Student: A phenylalanine lies exposed between other aromatic rings on a sheet of this cold-shock protein, with acidic residues nearby. That face is the target site, and these are the sequences.

Target: MAKGNVDFFNDTGGYGFISTDDADDDVFFHMEDVGGPDLEEGQEVEFSIQSSPKGPRAANLTRL

Starting binder: MSKKAVEEIVRRIRKVGREYGVNMMVEVVATRLRRQPERSFEGKIGQLIYVGESQGLSEETIRRFEESAPFMYKIYNEVKERDENQ

In silico complex, binder last:
């Protein structure tokens, strides 16, 4: 499990990016992957990183 | 990188976005660049495929974004280098 902070969150679009030392780039997330309703920018989160040719994507994202 | 340089990049990539019909994706790049000018520009571009898919953009629009990416990298690198060589 990795840890990071929500760096960008578009609540209208339902997506955002996590800043973490556990990846070279920001990690994309979609609200479908979030284990709770209340995310905000700066929120510390725990998640799994899924790699793909499109870049890292968060799974099982929960706020801490 | 200077605020002037960031705004020049934004202005120029917006023109690319209009030419390729990918304005929505370019605006996401612009927003992220303004917030995190020190982070990888390549990362900002590469992950926009996820954004396009999440927002229901067509495969054609996403392909056009991929075609436009080299021009945006060129703009970014040119402006960044010029700014650093003042």
């Amino acid at each position: 499990m990795a840890k990071g902070n929500v760096d960008f969150f578009n609540d209208t679009g339902g997506y955002g990016f996590i800043s973490t030392d556990d990846a070279d780039d920001d990690v994309f997330f979609h609200m479908e992957d979030v284990g709770g309703p209340d995310l905000e920018e700066g929120q510390e989160v725990e998640f799994s990183i899924q790699s793909s040719p499109k870049g890292p994507r968060a799974a099982n994202l929960t706020r801490l | 990188m200077s605020k002037k340089a960031v705004e020049e990049i934004v202005r120029r990539i917006r023109k690319v976005g209009r030419e390729y019909g990918v304005n929505m994706m370019v605006e996401v790049v612009a927003t992220r660049l303004r917030r995190q000018p020190e982070r990888s520009f390549e990362g900002k571009i590469g992950q926009l495929i996820y954004v396009g898919e999440s927002q229901g953009l067509s495969e054609e629009t996403i392909r056009r974004f991929e075609e436009s990416a080299p021009f945006m990298y060129k703009i970014y690198n040119e402006v960044k280098e010029r700014d650093e060589n003042q």

Tutor: That is the target's Phe17, flanked by Phe8, Tyr15 and Phe28. The binder meets this face with its second and third helices and the loop between them. All structures and effects here come from computation, with nothing measured by experiment.

Student: With the starting design as parent, is the predicted effect of Y50M/V51A on affinity positive, negative or null?

Tutor: Negative. In the parent's third helix, Tyr50 lies against the target's Phe28, Lys54, Gly55 and Arg57 and hydrogen-bonds to Ser52, while Val51 nestles among the target's Tyr15, Phe17 and Phe28. Alanine would cover less of those rings, but the mutant has no reliable pose to confirm that explanation.

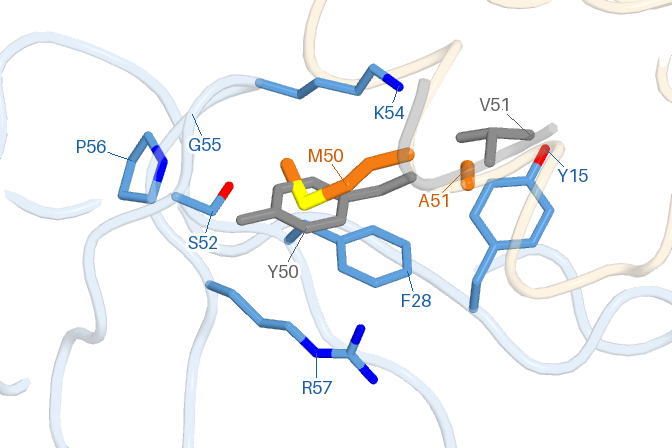
Y50M/V51A near the target's Tyr15, Phe28 and Lys54, with old side chains gray, new ones orange and target residues blue. Only one of the repeated predictions is pictured each time, with dashes for its possible hydrogen bonds; the discussion ignores those that don't recur across predictions.

Student: Is T31F/R32E/Q47R expected to bind worse than the parent?

Tutor: Yes, worse. The binder's Thr31, in the second helix, rests on the target's Phe8. Its Arg32 and Gln47 both touch the target's Phe17, and Arg32 pairs with the target's Asp26. Glutamate could turn that attraction into repulsion, though the mutant's placement is uncertain.

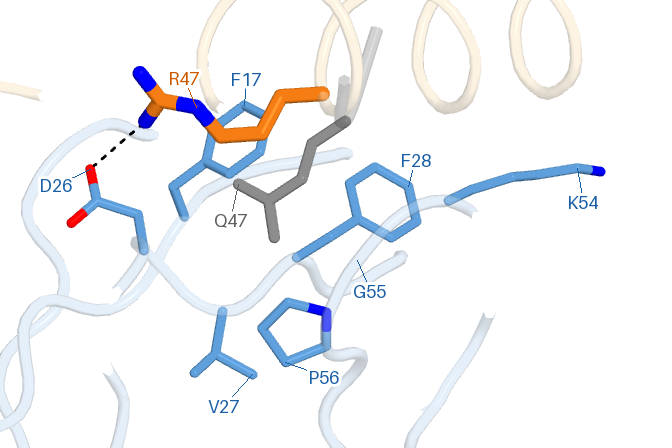
Q47R beside the target's Phe17, Asp26 and Phe28.

Student: Would Q36L/E53D help or hurt the modelled interaction?

Tutor: Hurt. The binder's Gln36, in the loop, hydrogen-bonds to the target's Asp7, which a leucine side chain cannot do. Its Glu53 forms a salt bridge with the target's Lys54, and aspartate has less reach. Either could matter, as no trustworthy complex emerges.

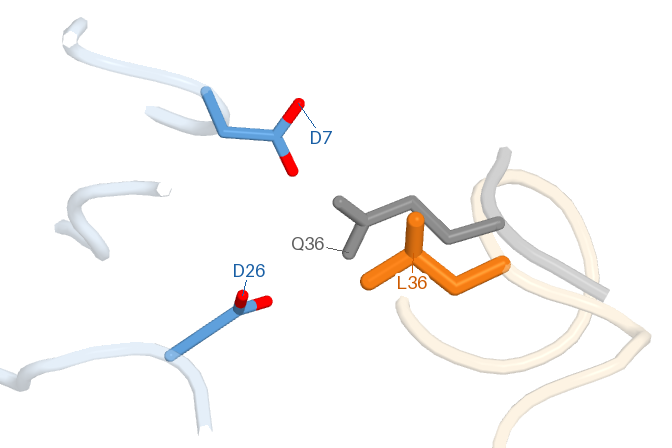
Q36L near the target's Asp7 and Asp26, with the mutant overlaid on the parent's pose.

Student: True or false: Q47N/Y50M/Q55L is predicted to outperform the parent.

Tutor: False, it would underperform, and its position is unresolved. All these changes fall in the third helix. The binder's Gln47 hydrogen-bonds to the target's backbone at Asp26 and Pro56, and its Gln55 does so at Gly13. Asparagine may fall short, leucine has no polar tip, and methionine lacks Tyr50's hydroxyl.

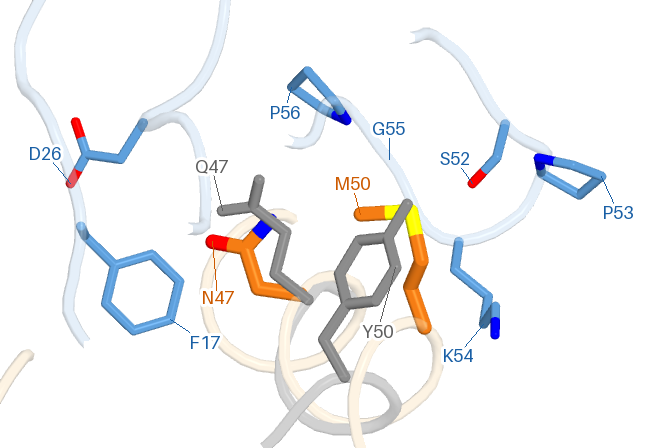
Y50M and Q47N near the target's Phe17, Asp26 and Ser52, with the mutant overlaid on the parent's pose.

Student: What is the computed effect of R35H/Q47R/E53Q on affinity?

Tutor: Negative. The binder's Arg35, in the second helix, reaches the target's Glu41 and the backbone of Asp7. Histidine is shorter and mostly neutral, and E53Q removes the charge facing the target's Lys54. Lost charge pairing is plausible, but with Gln47 also replaced and no dependable pose, the cause stays open.

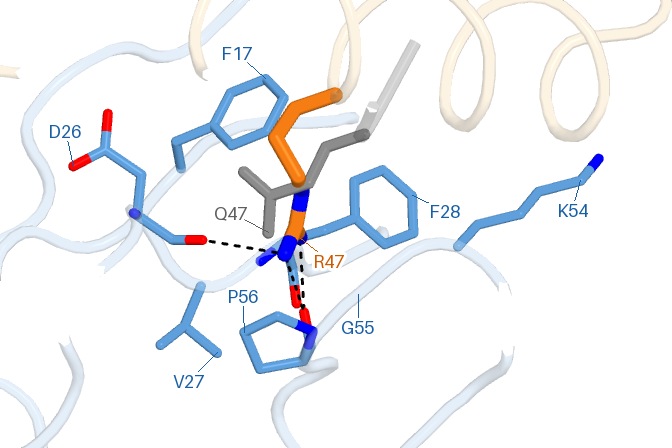
Q47R among the target's Phe17, Asp26 and Pro56.

Student: Is R39Q/S54D/Q55M a worse binder in the predictions?

Tutor: Yes, and it finds no clear placement. The binder's loop residue Arg39 bonds to the target's Ser19 and Asp26, and glutamine gives up its charge. S54D puts an acid where serine only grazes the target's Tyr15, Phe28 and His30, perhaps an awkward place for one. Methionine also cannot donate Gln55's hydrogen bond.

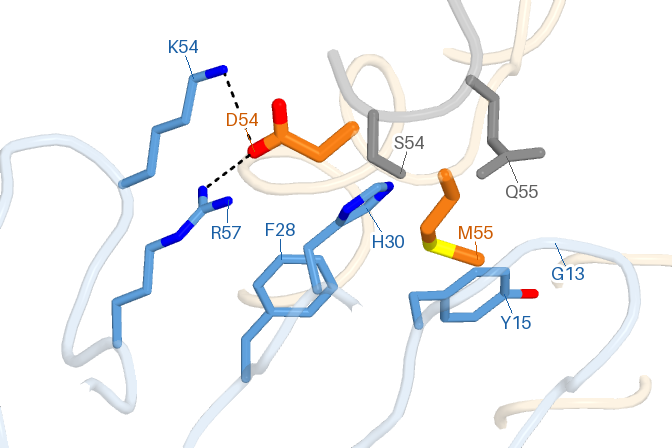
S54D and Q55M near the target's Gly13, Tyr15 and His30.

Student: Should we expect R32Q/E53L/Q55E to help or hurt?

Tutor: Hurt, by prediction. It removes the charges that pair with the target's Asp26 and Lys54, and brings an acid toward the target's Gly13 backbone. These are only possible causes, since the mutant's docking is unsettled.

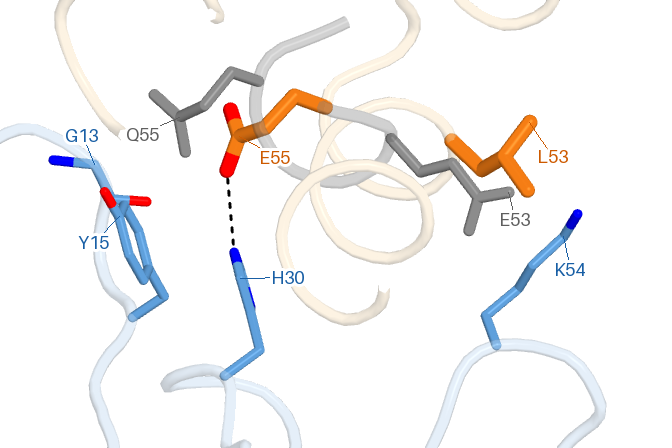
Q55E and E53L near the target's Gly13, Tyr15 and Lys54.

Student: True or false: R39S/V51Y/Q55W would beat the parent in modelled binding.

Tutor: False, it would fall behind, again without a credible pose. Serine lacks the charge and reach of the binder's Arg39. The large rings at 51 and 55 may crowd the target's aromatic surface, which valine and glutamine already touch.

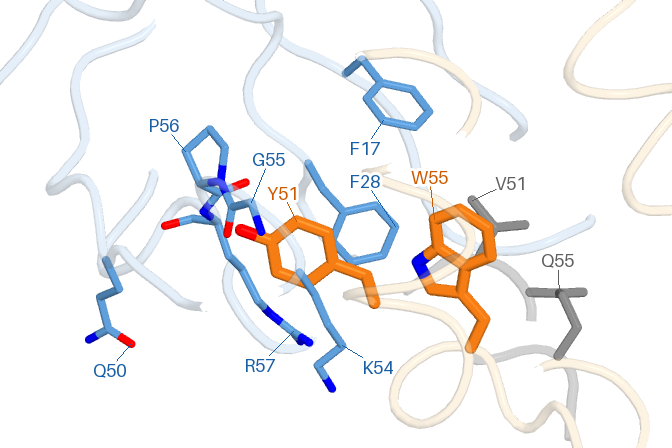
V51Y and Q55W with the target's Phe17, Phe28 and Lys54, the mutant overlaid on the parent's pose.

Student: Is the predicted effect of N23D/L48A/Y50L positive, negative or null?

Tutor: Strongly positive, so this becomes the parent. Leu50 keeps the contacts with the target's Phe28, Lys54 and Gly55, while giving up Arg57 and the tyrosine's hydrogen bonds. Binder positions 23 and 48 make no lasting target contact before or after.

Elsewhere, the binder's Arg32 gains a salt bridge to the target's Asp7, its Ser54 settles against His30, and its Arg39 trades Ser19 for the Asp24 backbone. Its Gln47 lets go of the target's Pro56, and its Gln55 of Tyr15. A smaller residue at 50 may let the helices reseat, but the other changes could contribute.

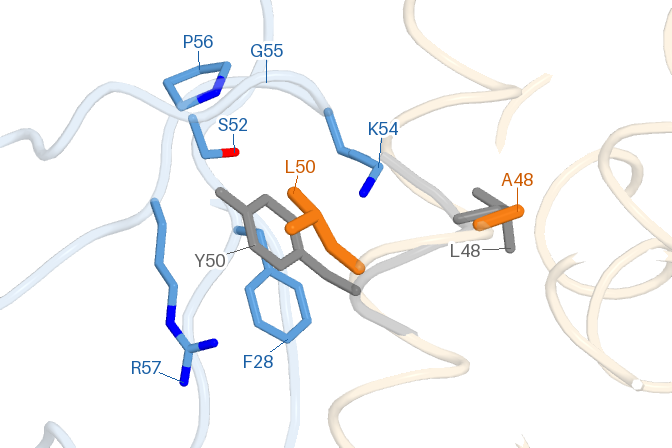
Y50L and L48A with the target's Phe28, Lys54 and Gly55.

Student: Is Q47M/L50Y predicted to bind worse than this new parent?

Tutor: Yes, worse. Tyr50 regains its old contacts, and Met47 extends from the target's Phe17 to Phe28 and Gly55. However, the binder's Thr31 and Arg35 both come off the target's Phe8. Extra bulk on the third helix may pull the second out of place, though neither change is tested alone.

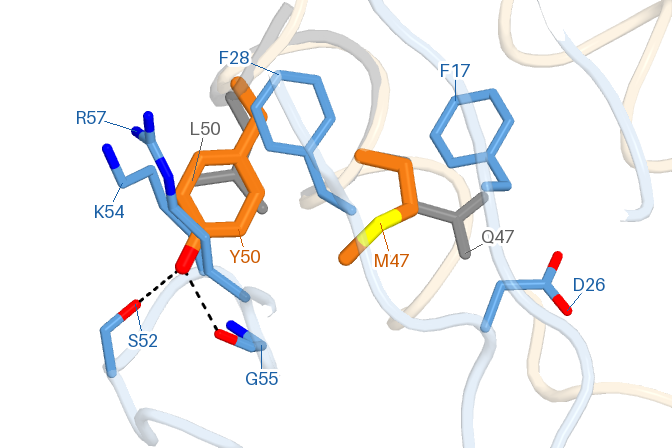
L50Y and Q47M beside the target's Phe17, Phe28 and Ser52.

Student: Would G43Y/Q55M/E66D help or hurt, computationally?

Tutor: Hurt badly, leaving no reliable complex. The binder's Gly43, in the third helix, only brushes the target's Asp25, and its Glu66, in the fourth, only brushes Lys54. Methionine forfeits Gln55's hydrogen bond to the target's Gly13. Those contacts alone don't explain so large a drop.

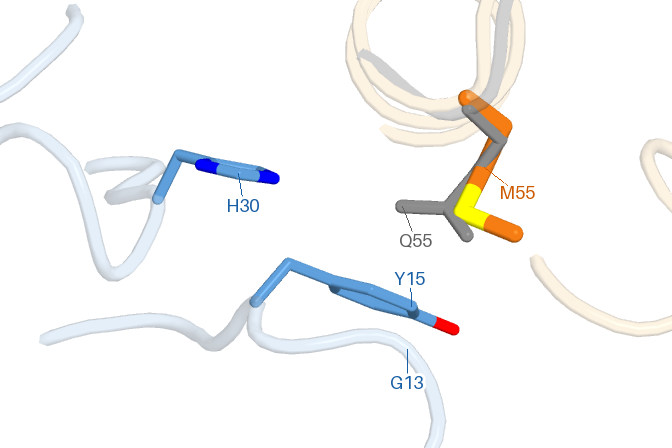
Q55M near the target's Gly13, Tyr15 and His30, with the mutant overlaid on the parent's pose.

Student: True or false: R39A/Q55N is expected to outperform the parent.

Tutor: False, it would underperform. Ala39 loses arginine's links to the target's Asp24 and Asp26, and Asn55 merely skims Gly13, without the hydrogen bond. The binder's Gln36 also releases the target's Asp7, and its Val51 leaves Phe17. Reach seems to matter at these edges of the site.

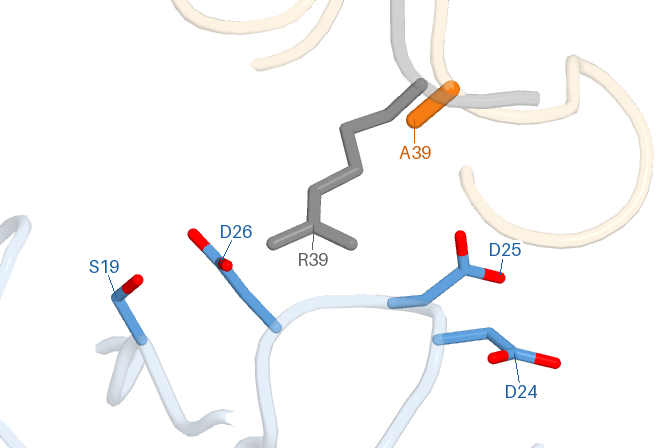
R39A near the target's Asp24, Asp25 and Asp26.

Student: What effect is K4E/Q36R predicted to have on affinity?

Tutor: A large positive one, and both changes carry into the new parent. Gln36 offered a hydrogen bond to the target's Asp7. Arg36 forms salt bridges with Asp7 and Asp26 and hydrogen-bonds to Ser19, although the binder's Arg39 loses the Asp24 backbone. A long, positive side chain suits the gap between these acids. It probably drives the gain, since position 4, on the first helix, has no steady contact, but an indirect effect remains possible.

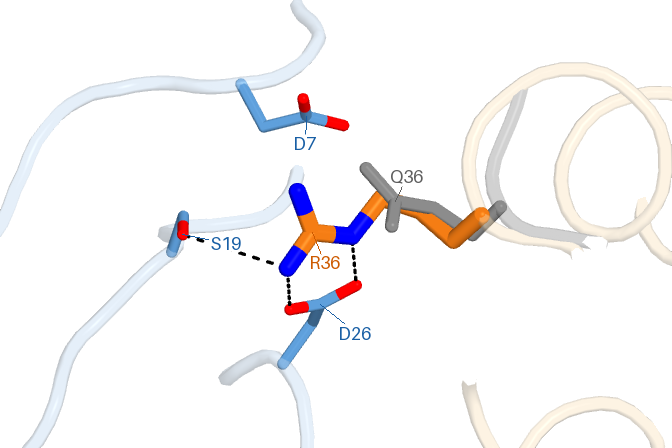
Q36R with the target's Asp7, Ser19 and Asp26.

Student: Is R32D/R36K worse at binding in the model?

Tutor: Yes, much worse. Arg32 paired with the target's Asp7 and Asp26 and lay against Phe17, whereas Asp32 puts a negative charge next to Asp26. Lys36 keeps the salt bridges but misses the target's Ser19, and the binder's Arg35 loses Glu41. The charge reversal looks the likelier culprit.

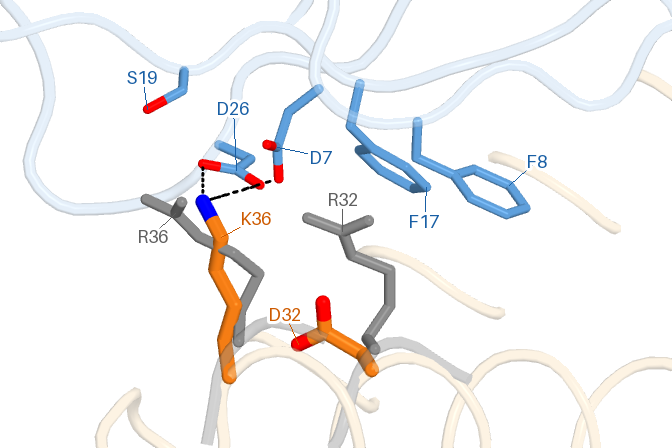
R36K and R32D near the target's Asp7, Phe17 and Asp26.

Student: Would R36D/V51W/E66D help or hurt predicted binding?

Tutor: Hurt severely, and the pose is uncertain. Asp36 would face the target's acids, and tryptophan may not fit where Val51 meets the target's rings. In this parent the binder's Glu66 pairs with the target's Lys54, so shortening it could cost something too.

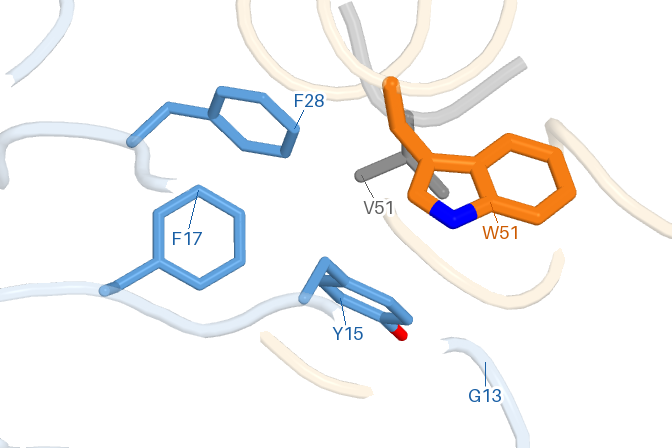
V51W among the target's Tyr15, Phe17 and Phe28.

Student: True or false: V28L/R35W/S54T would outdo the parent in the predictions.

Tutor: False, it would trail far behind. Trp35 still hydrogen-bonds to the target's Asp7, but loses arginine's salt bridges to Asp7 and Glu41 and its contact with Phe8. Leu28, like valine, hardly reaches the target's Tyr15, and Thr54 adds Phe28 to its His30 contact. The binder's Glu53 takes over from Glu66 at the target's Lys54, and its Arg39 and Ser40 pick up Asp25. These gains apparently cannot make up for Arg35.

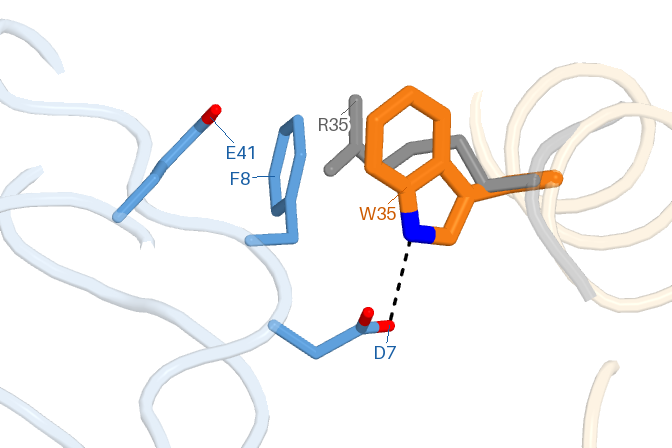
R35W beside the target's Asp7, Phe8 and Glu41.

Student: Is the computed effect of R36A/G43Y/E66D positive, negative or null?

Tutor: Strongly negative. Ala36 abandons the target's Asp7 and Ser19 and scarcely meets Asp26, while Asp66 no longer holds the target's Lys54. The binder's Tyr43 and Arg39 gain contact with the target's Asp25, but that outlying acid seems a poor substitute.

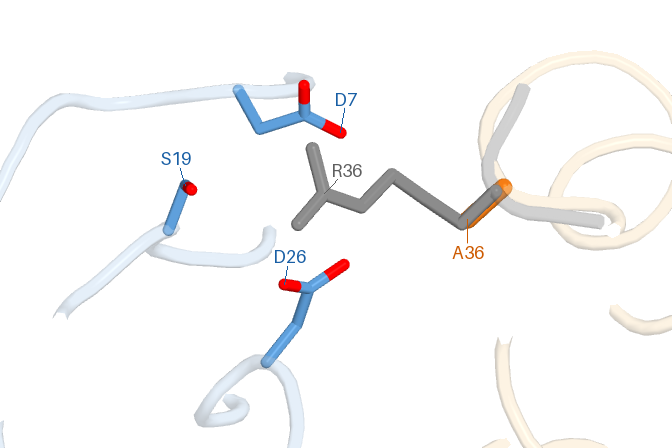
R36A near the target's Asp7, Ser19 and Asp26.

Student: Which design comes out best overall?

Tutor: The one carrying K4E/N23D/Q36R/L48A/Y50L. It is predicted to bind far better than the start, with a confidently modelled interface.

Final binder: MSKEAVEEIVRRIRKVGREYGVDMMVEVVATRLRRRPERSFEGKIGQAILVGESQGLSEETIRRFEESAPFMYKIYNEVKERDENQ

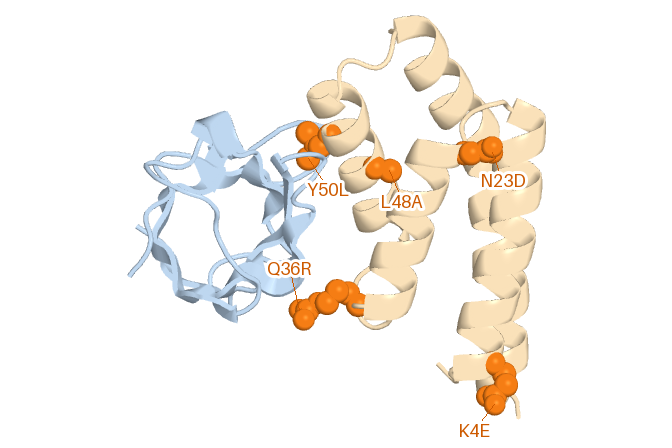
The whole final complex, with the target pale blue, the binder pale orange and side chains that differ from the start as orange spheres.

Student: So what does this target want from a binder?

Tutor: The predictions favor long, positive side chains along its acidic edge: arginines at binder positions 32, 35, 36 and 39, facing the target's Asp7, Asp26 and Glu41. Over the aromatic patch they favor modest side chains, with the binder's Leu50 on Phe28, Val51 among Tyr15, Phe17 and Phe28, and Thr31 on Phe8. Glutamines at 47 and 55 reach the target's backbone, while the binder's Ile49 and Glu66 meet its Lys54.

They disfavor acids at 32 or 36, replacing the arginines with neutral residues, large rings at 50 or 51, and shortening the polar side chains that reach the target. Every mutant combines changes, so these preferences are inferences, and extra contacts alone do not guarantee better predicted binding.